# Fitting a minibinder to a mixed hydrophobic and charged site on transgelin-3

This site on bovine transgelin-3 asks a binder to cover exposed aromatic and methionine side chains while also accommodating the charged residues and backbone groups beside them. Burying the hydrophobic surface is generally favorable, but any polar group that loses its water needs a new partner.

Target sequence: MANRGPSYGLSREVQEKIEQKYDADLENKLVDWIILQCAEDIEHPPPGRAHFQKWLMDGTVLCKLINSLYPPGQEPIPKISESKMAFKQMEQISQFLKAAEIYGVRTTDIFQTVDLWEGKDMAAVQRTLMALGSVAVTKDDGCYRGEPSWFHRKAQQNRRGFSEEQLRQGQNVIGLQMGSNKGASQAGMTGYGMPRQIM

Starting minibinder, 65 residues: DEEERRRLRAAMRILQAMYRYLERIVERLRERGGGDARNRRIIAILERMMEEIDEAFVAVFRRLQ

Predicted structure:
Amino acid sequence: MANRGPSYGLSREVQEKIEQKYDADLENKLVDWIILQCAEDIEHPPPGRAHFQKWLMDGTVLCKLINSLYPPGQEPIPKISESKMAFKQMEQISQFLKAAEIYGVRTTDIFQTVDLWEGKDMAAVQRTLMALGSVAVTKDDGCYRGEPSWFHRKAQQNRRGFSEEQLRQGQNVIGLQMGSNKGASQAGMTGYGMPRQIM
Amino acid sequence: DEEERRRLRAAMRILQAMYRYLERIVERLRERGGGDARNRRIIAILERMMEEIDEAFVAVFRRLQ
């Protein structure tokens, strides 16, 4: 717990709102897509937020995912290692996040390392992965695997209030590309997105 | 507050450098003769030190959050 002040209740309230935005149906779809996209013998995790976090937290699956979106020989992450050491895992998560930003994910959609490694905001992790897939589908470079319209359809099926007005205004929910700000960090801020994000 | 955060970030960098240094020594020992019993004993000691450094890194990381 990094929080020390009299704001224990406030931090807990924020934590509960973050947890309420986690989408279990999206979890299943993201897992399926990641395994298909990587085209590697990656085991399917058991369902559930905690299992999803454990599956991703050492950074290996994420690094394989972003590498799979590049032609052979152009992978942004040259070495992917399994390690139980925390700083190695966090370093690999950071490599993925930097590569995702370079690939085209907006910084406001990029989660912070603590969101995944400590499980503090797994909804933010889902948001980054949705944004990544949405960018990949639009690149039309032959590297994306899976049904392209899934990212479009899931975004359109967002909560009723969001989908109708944002679609009319051109703020499409493919816009899991919409910015997310958490505190002062561009990668972790969720002020615009968390209550209204489809993730 | 900002000065403490700078110290914590500096501590994290130091812990990372210590870890990588020990890691390189372990790699050299394995290449030279990882099957030698003396080298295996030395490697085990170094790997325990690396685990302690990693635990310290996590503690600093959590305070920085």

All structures here are computed, as is every judgment that a mutation strengthens, weakens or preserves binding; nothing is measured.

On the binder's first helix, Gln16, Tyr19 and Arg20 gather around target Phe87, while Arg20 and Glu23 form salt bridges with target Glu91 and Lys88, respectively. On the second helix, Glu51 lies against target Met85, Asp54 hydrogen-bonds to the target backbone, and Phe57 meets target Phe87. Binder Val58, Phe61, Arg62 and the terminal Gln65 cover a neighboring patch formed by target Met90, Val114, Trp117 and Glu118. Every mutation is made in the binder, and each variant is compared with its parent, the best design up to that point.

## p.Phe57Tyr and p.Gln65Asn

With p.Phe57Tyr and p.Gln65Asn on the binder, predicted affinity roughly matches the parent's. Tyr57 keeps the aromatic contact with target Phe87 and also reaches Met90, while the shorter Asn65 still rests on target Val114. The pose shifts, pairing binder Glu27 with target Lys79 but costing binder Arg62 its packing against target Glu118. Neither mutation is carried forward.

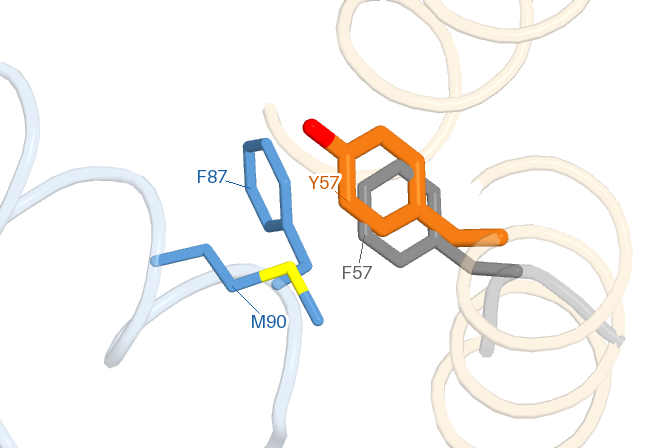
The p.Phe57Tyr site, with the old side chain in gray, the new one in orange, and target Phe87 and Met90 in blue. Throughout, dashed lines are the polar contacts of just the one model drawn; the text counts only contacts that most of the models share.

## p.Arg20Gln and p.Gln65Met

The predicted affinity of the p.Arg20Gln, p.Gln65Met variant decreases. Neutral Gln20 gives up the salt bridge to target Glu91 and the contact with Phe87, touching target Pro195 instead. Binder Gln16 also leaves that ring. Met65 keeps target Val114 and adds Ala184, apparently too little compensation, and the parent stays.

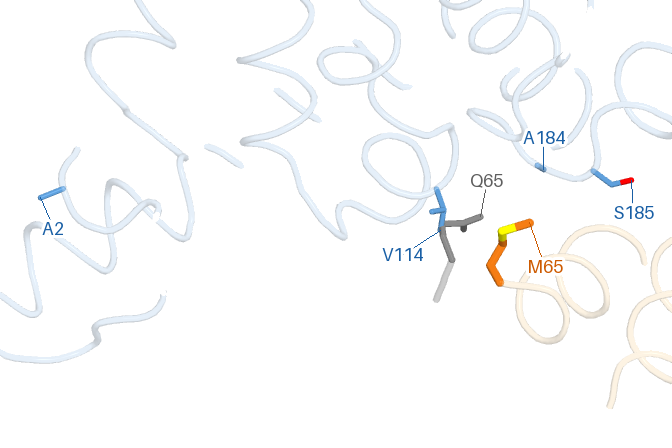
The p.Gln65Met site with target Ala2, Val114, Ala184 and Ser185.

## p.Arg20Asp, p.Phe61His, p.Arg62Met and p.Gln65Tyr

For p.Arg20Asp, p.Phe61His, p.Arg62Met and p.Gln65Tyr together, the computed effect on binding is strongly unfavorable. No reliable pose emerges, so any explanation rests on the old contacts. Both arginines that pair with target glutamates disappear, and Asp20 would face a like charge in target Glu91. A more polar His61 may also suit target Met90 and Val114 poorly. The set is dropped.

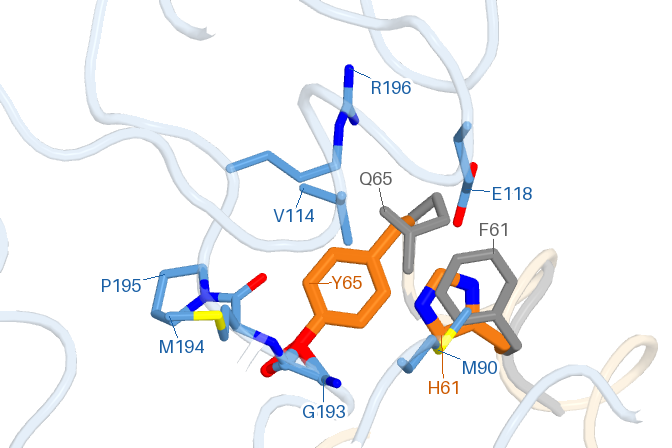
The p.Gln65Tyr and p.Phe61His sites, with the old binder laid onto the new pose and target residues including Met90, Val114 and Glu118.

## p.Asp54Phe and p.Arg62Tyr

Versus the parent, p.Asp54Phe with p.Arg62Tyr is predicted to bind far worse, and its placement is uncertain. A phenylalanine side chain cannot reproduce the hydrogen bonds from Asp54 to the backbone of target Ala86 and Phe87, nor can tyrosine replace the salt bridge to target Glu118. Either loss could be responsible, and neither mutation is kept.

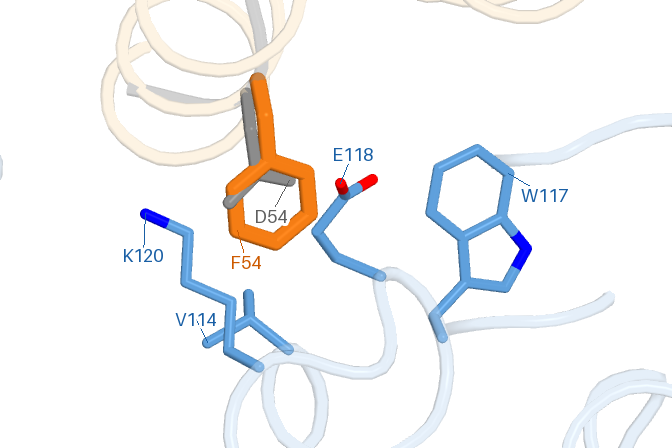
The p.Asp54Phe site, with the old binder laid onto the new pose and target Val114, Trp117, Glu118 and Lys120.

## p.Glu23Asp and p.Phe61Met

Within the binding region, p.Glu23Asp and p.Phe61Met have a roughly neutral influence on modelled binding. The shorter Asp23 still pairs with target Lys88. Flexible Met61 keeps target Met90 and trades Val114 for Trp117 and Glu118, which suggests that this patch accepts more than one hydrophobic shape. The parent is unchanged.

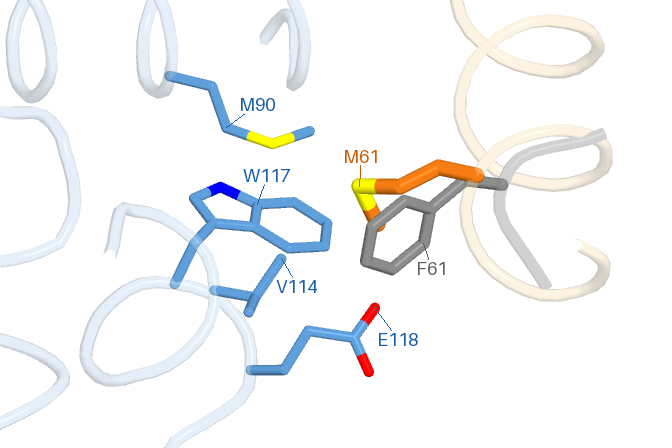
The p.Phe61Met site, with the old binder laid onto the new pose and target Met90, Val114, Trp117 and Glu118.

## p.Gln16Trp, p.Glu51Phe, p.Arg63Tyr and p.Gln65His

With p.Gln16Trp, p.Glu51Phe, p.Arg63Tyr and p.Gln65His, computed affinity stays about level with the parent's. Trp16 extends beyond target Phe87 to Glu91 and the target's C-terminal tail. Phe51 retains target Met85, Tyr63 makes no lasting contact, and His65 keeps target Val114 while adding hydrogen bonds to Lys120 and Met199. Binder Phe57, however, loses target Phe87. The added contacts bring no net gain, and the set is not adopted.

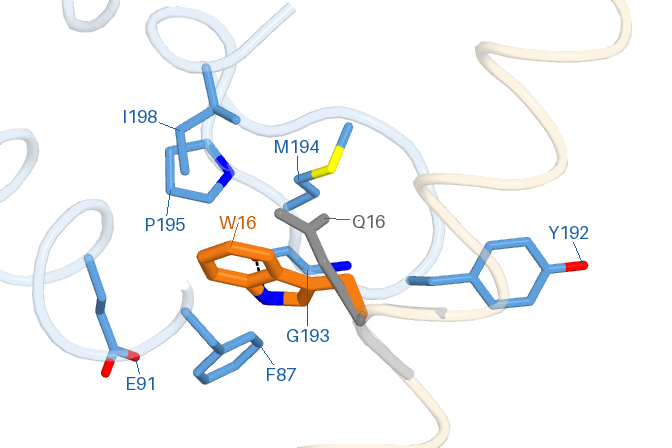
The p.Gln16Trp site, with the old binder laid onto the new pose and target residues including Phe87, Glu91, Met194 and Pro195.

## p.Arg20Asn and p.Val58Tyr

The expected affinity of the p.Arg20Asn, p.Val58Tyr variant falls sharply, and it has no dependable pose. Asn20 lacks the length and charge with which arginine engages target Phe87 and Glu91. Tyr58 may also be too bulky where valine fits against target Trp117. The parent stands.

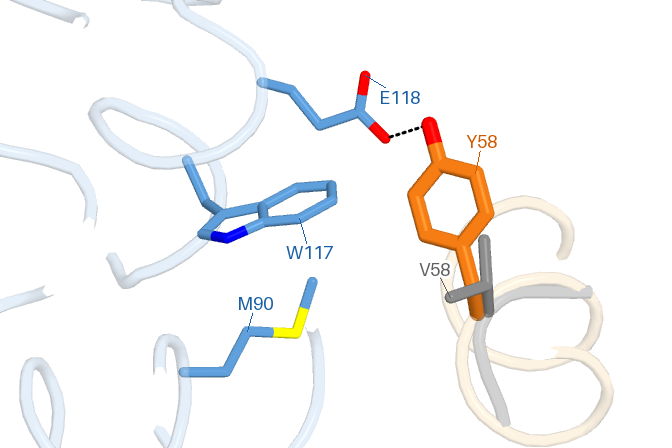
The p.Val58Tyr site, with the old binder laid onto the new pose and target Met90, Trp117 and Glu118.

## p.Gln16Lys and p.Val58Tyr

For p.Gln16Lys with p.Val58Tyr, the predicted effect is strongly unfavorable, again without a trustworthy pose. Two large losses sharing Tyr58 point toward crowding at target Trp117. That mutation is never tested alone, though, and a new charge beside target Phe87 could contribute here. Both mutations are discarded.

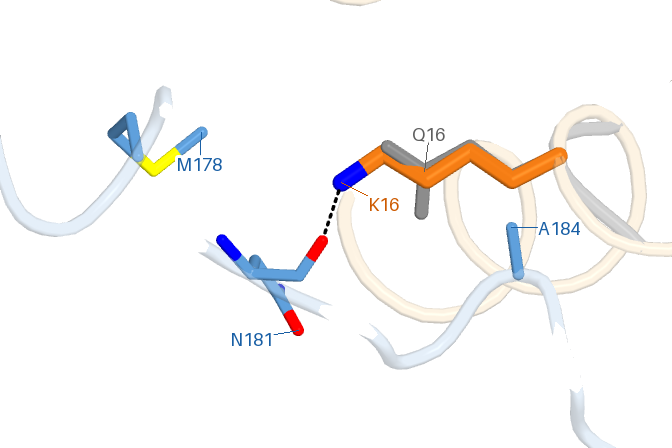
The p.Gln16Lys site, with the old binder laid onto the new pose and target Met178, Asn181 and Ala184.

## p.Glu23Asp and p.Phe57Ala

Compared with the parent, p.Glu23Asp with p.Phe57Ala is modelled to bind worse. Asp23 preserves the salt bridge to target Lys88, while Ala57 offers target Phe87 only a methyl group in place of a ring. Since Asp23 is tolerated alongside Met61, the lost aromatic surface is the likelier cause. The parent remains.

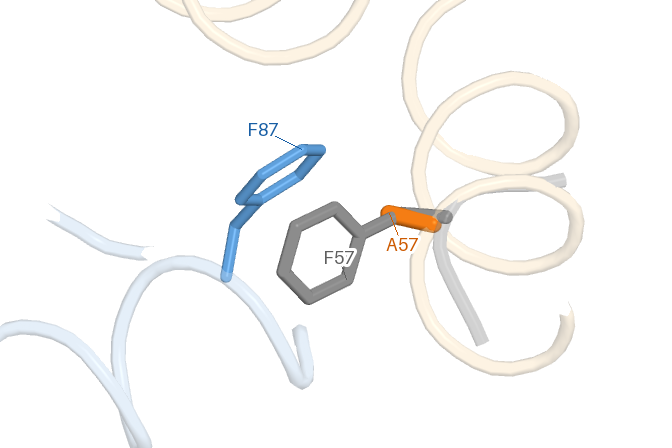
The p.Phe57Ala site, with the old binder laid onto the new pose and target Phe87.

## p.Tyr19Leu, p.Arg20Leu, p.Val58Ile and p.Phe61Leu

Across the binding face, p.Tyr19Leu, p.Arg20Leu, p.Val58Ile and p.Phe61Leu are predicted to disfavor binding. Leu19 keeps target Phe87 but loses Met85 and Lys88, and Leu20 only grazes target Phe87 and Glu91, with no salt bridge. Ile58 adds target Ala86, while Leu61 keeps target Met90 and moves from Val114 toward Trp117. Hydrophobicity alone seems a poor substitute for ring shape and paired charge. None is retained.

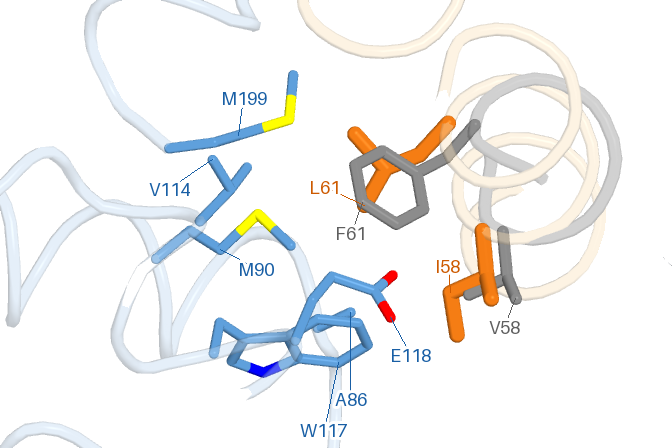
The p.Phe61Leu and p.Val58Ile sites, with the old binder laid onto the new pose and target residues including Ala86, Met90, Val114 and Trp117.

## p.Tyr19Phe and p.Phe57Tyr

With p.Tyr19Phe and p.Phe57Tyr on the binder, predicted affinity increases, and this variant becomes the parent. The pose shifts, yet Phe19 still meets target Met85, Phe87 and Lys88, and Tyr57 still meets target Phe87, so the contacts do not explain the gain. Removing the hydroxyl at binder position 19 may make that ring cheaper to bury, but neither mutation is isolated.

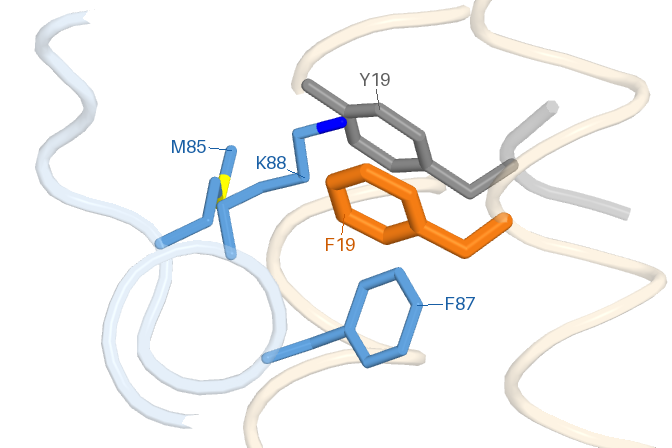
The p.Tyr19Phe site with target Met85, Phe87 and Lys88.

## p.Arg32Glu, p.Asp36Glu, p.Ala59Val and p.Gln65Asn

The computed affinity of the p.Arg32Glu, p.Asp36Glu, p.Ala59Val, p.Gln65Asn variant is essentially maintained. The first three positions have no persistent target contact before or after mutation. Asn65 stays on target Val114, and its backbone gains hydrogen bonds to target Arg4 and Lys120 without evident benefit to the variant. The parent is kept.

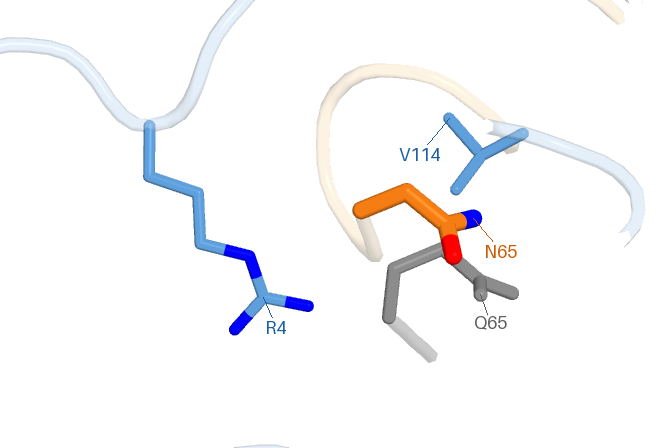
The p.Gln65Asn site with target Arg4 and Val114.

## p.Gln16Ala, p.Glu23Asn, p.Asp36Ile and p.Gln65Asn

For p.Gln16Ala, p.Glu23Asn, p.Asp36Ile and p.Gln65Asn, the predicted effect is favorable, and all four pass into the new parent. Ala16 touches target Phe87 without bringing a polar amide to the ring. Asn23 replaces the salt bridge to target Lys88 with a hydrogen bond. Ile36, in the connecting loop, stays off the target, while Asn65 keeps target Val114 and hydrogen-bonds through its backbone to target Lys120.

In the shifted pose, binder Met50 takes over from Glu51 against target Met85, and binder Glu27 pairs with target Lys79. This better chemical match may underlie the gain, which cannot be assigned to any one mutation.

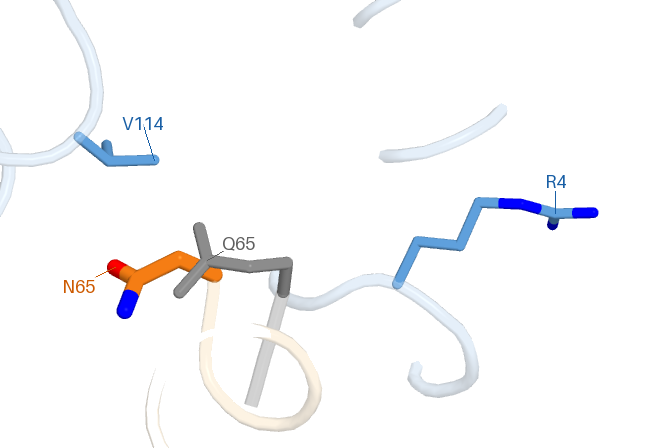
The p.Gln65Asn site, with the old binder laid onto the new pose and target Arg4 and Val114.

## p.Asp1Gly and p.Ala11Arg

Versus the parent, p.Asp1Gly with p.Ala11Arg is expected to bind about equally well. Neither position, one at the N-terminus and one in the first helix, steadily engages the target. As the pose shifts, binder Arg9 and Arg13 reach target Ile198, and binder Tyr57 exchanges packing on target Met90 for a hydrogen bond to the backbone of target Met199. The pair is set aside.

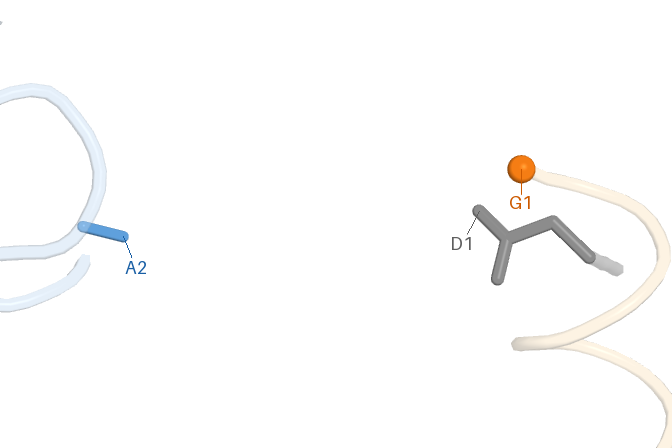
The p.Asp1Gly site with target Ala2.

## p.Asp54Ser and p.Arg63Ala

In the second helix, p.Asp54Ser and p.Arg63Ala disfavor modelled binding. Ser54 keeps the hydrogen bonds to the backbone of target Ala86 and Phe87 but no longer packs against Met85 and Ala86. Ala63 merely brushes target Tyr8, where arginine had no stable contact. Position 54 is therefore the likelier source of the loss, since a small neutral hydroxyl may engage the backbone less well than a carboxylate. The parent stays.

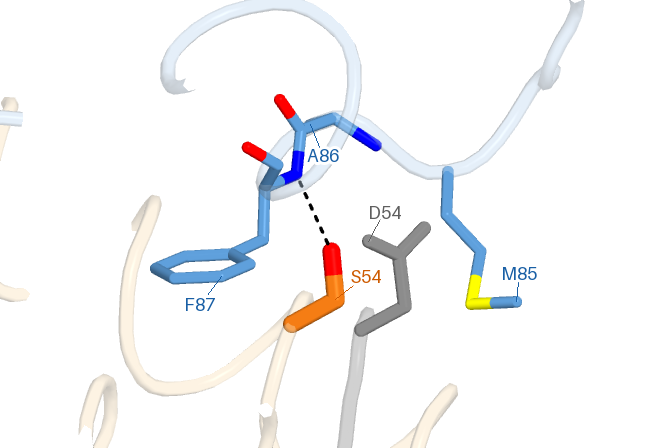
The p.Asp54Ser site with target Met85, Ala86 and Phe87.

## p.Ala11Arg and p.Met12Ser

With p.Ala11Arg and p.Met12Ser, predicted affinity rises slightly, and the variant becomes the parent. Neither of these first-helix positions holds a steady target contact before or after, so the interface offers no explanation. A more polar exposed surface might help, but that is conjecture.

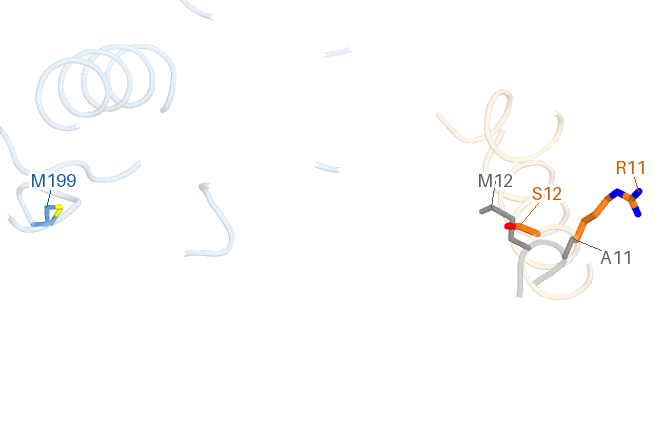
The p.Met12Ser and p.Ala11Arg sites with target Met199.

## p.Asp1Gly, p.Glu52Pro, p.Asp54Thr and p.Tyr57Phe

The predicted affinity of the p.Asp1Gly, p.Glu52Pro, p.Asp54Thr, p.Tyr57Phe variant decreases. Thr54 retains the backbone hydrogen bonds and target Met85 but loses packing on Ala86. Phe57 keeps target Phe87 and Met90 and adds Met199. Gly1 and Pro52 lie outside the interface, although proline may distort the second helix just ahead of position 54. That distortion and the missing carboxylate are both plausible causes. The parent is retained.

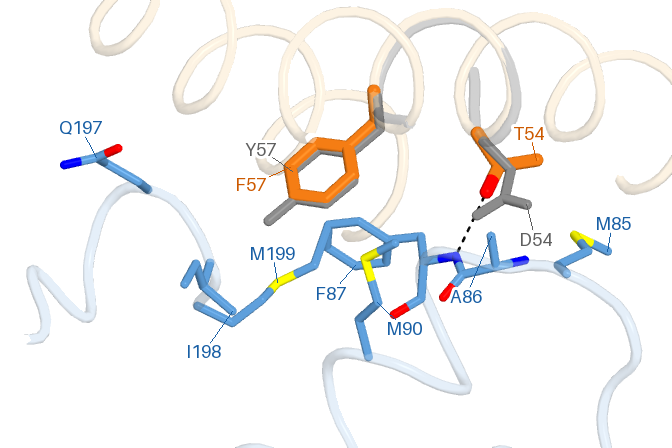
The p.Asp54Thr and p.Tyr57Phe sites, with the old binder laid onto the new pose and target residues including Met85, Ala86, Phe87 and Met90.

## The resulting design and what the target favors

The best design overall carries p.Ala11Arg, p.Met12Ser, p.Gln16Ala, p.Tyr19Phe, p.Glu23Asn, p.Asp36Ile, p.Phe57Tyr and p.Gln65Asn. It is predicted to bind far better than the starting design, and its interface is modelled with confidence.

Final sequence: DEEERRRLRARSRILAAMFRYLNRIVERLRERGGGIARNRRIIAILERMMEEIDEAYVAVFRRLN

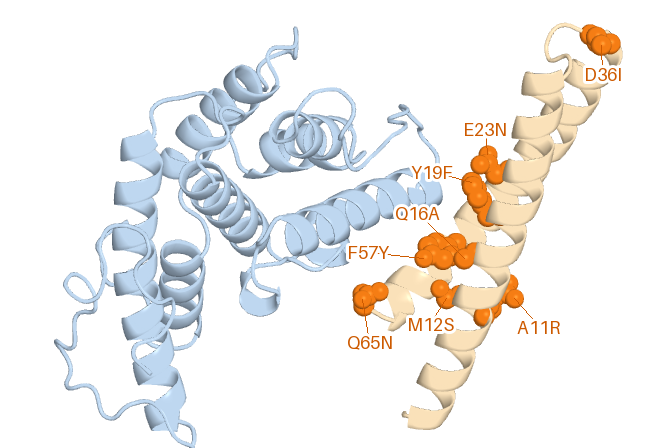
The whole final complex, with the target in pale blue, the binder in pale orange, and side chains that differ from the start as orange spheres.

The predictions favor a binder that surrounds target Phe87 with aromatic rings at positions 19 and 57, best as Phe19 with Tyr57, while alanine suffices at position 16. They favor specific polar partners around that core: binder Asp54 for the backbone of target Ala86 and Phe87, binder Arg20 for target Glu91, and binder Arg62 for target Glu118. Every variant replacing one of these three fares worse, although always in company with other mutations.

Elsewhere, the models prefer a compact Val58 against target Trp117 and a hydrophobic residue at binder position 61 against target Met90. Binder Met50 covers target Met85 in the best design, and neutral asparagines at binder positions 23 and 65 are adequate for target Lys88 and Val114, respectively. The predictions argue against tyrosine at binder position 58, smaller aliphatic replacements for the rings around target Phe87, and probably proline within the second helix. Extra contacts with the target's C-terminal tail are a poor guide, since they repeatedly appear without any gain in predicted binding.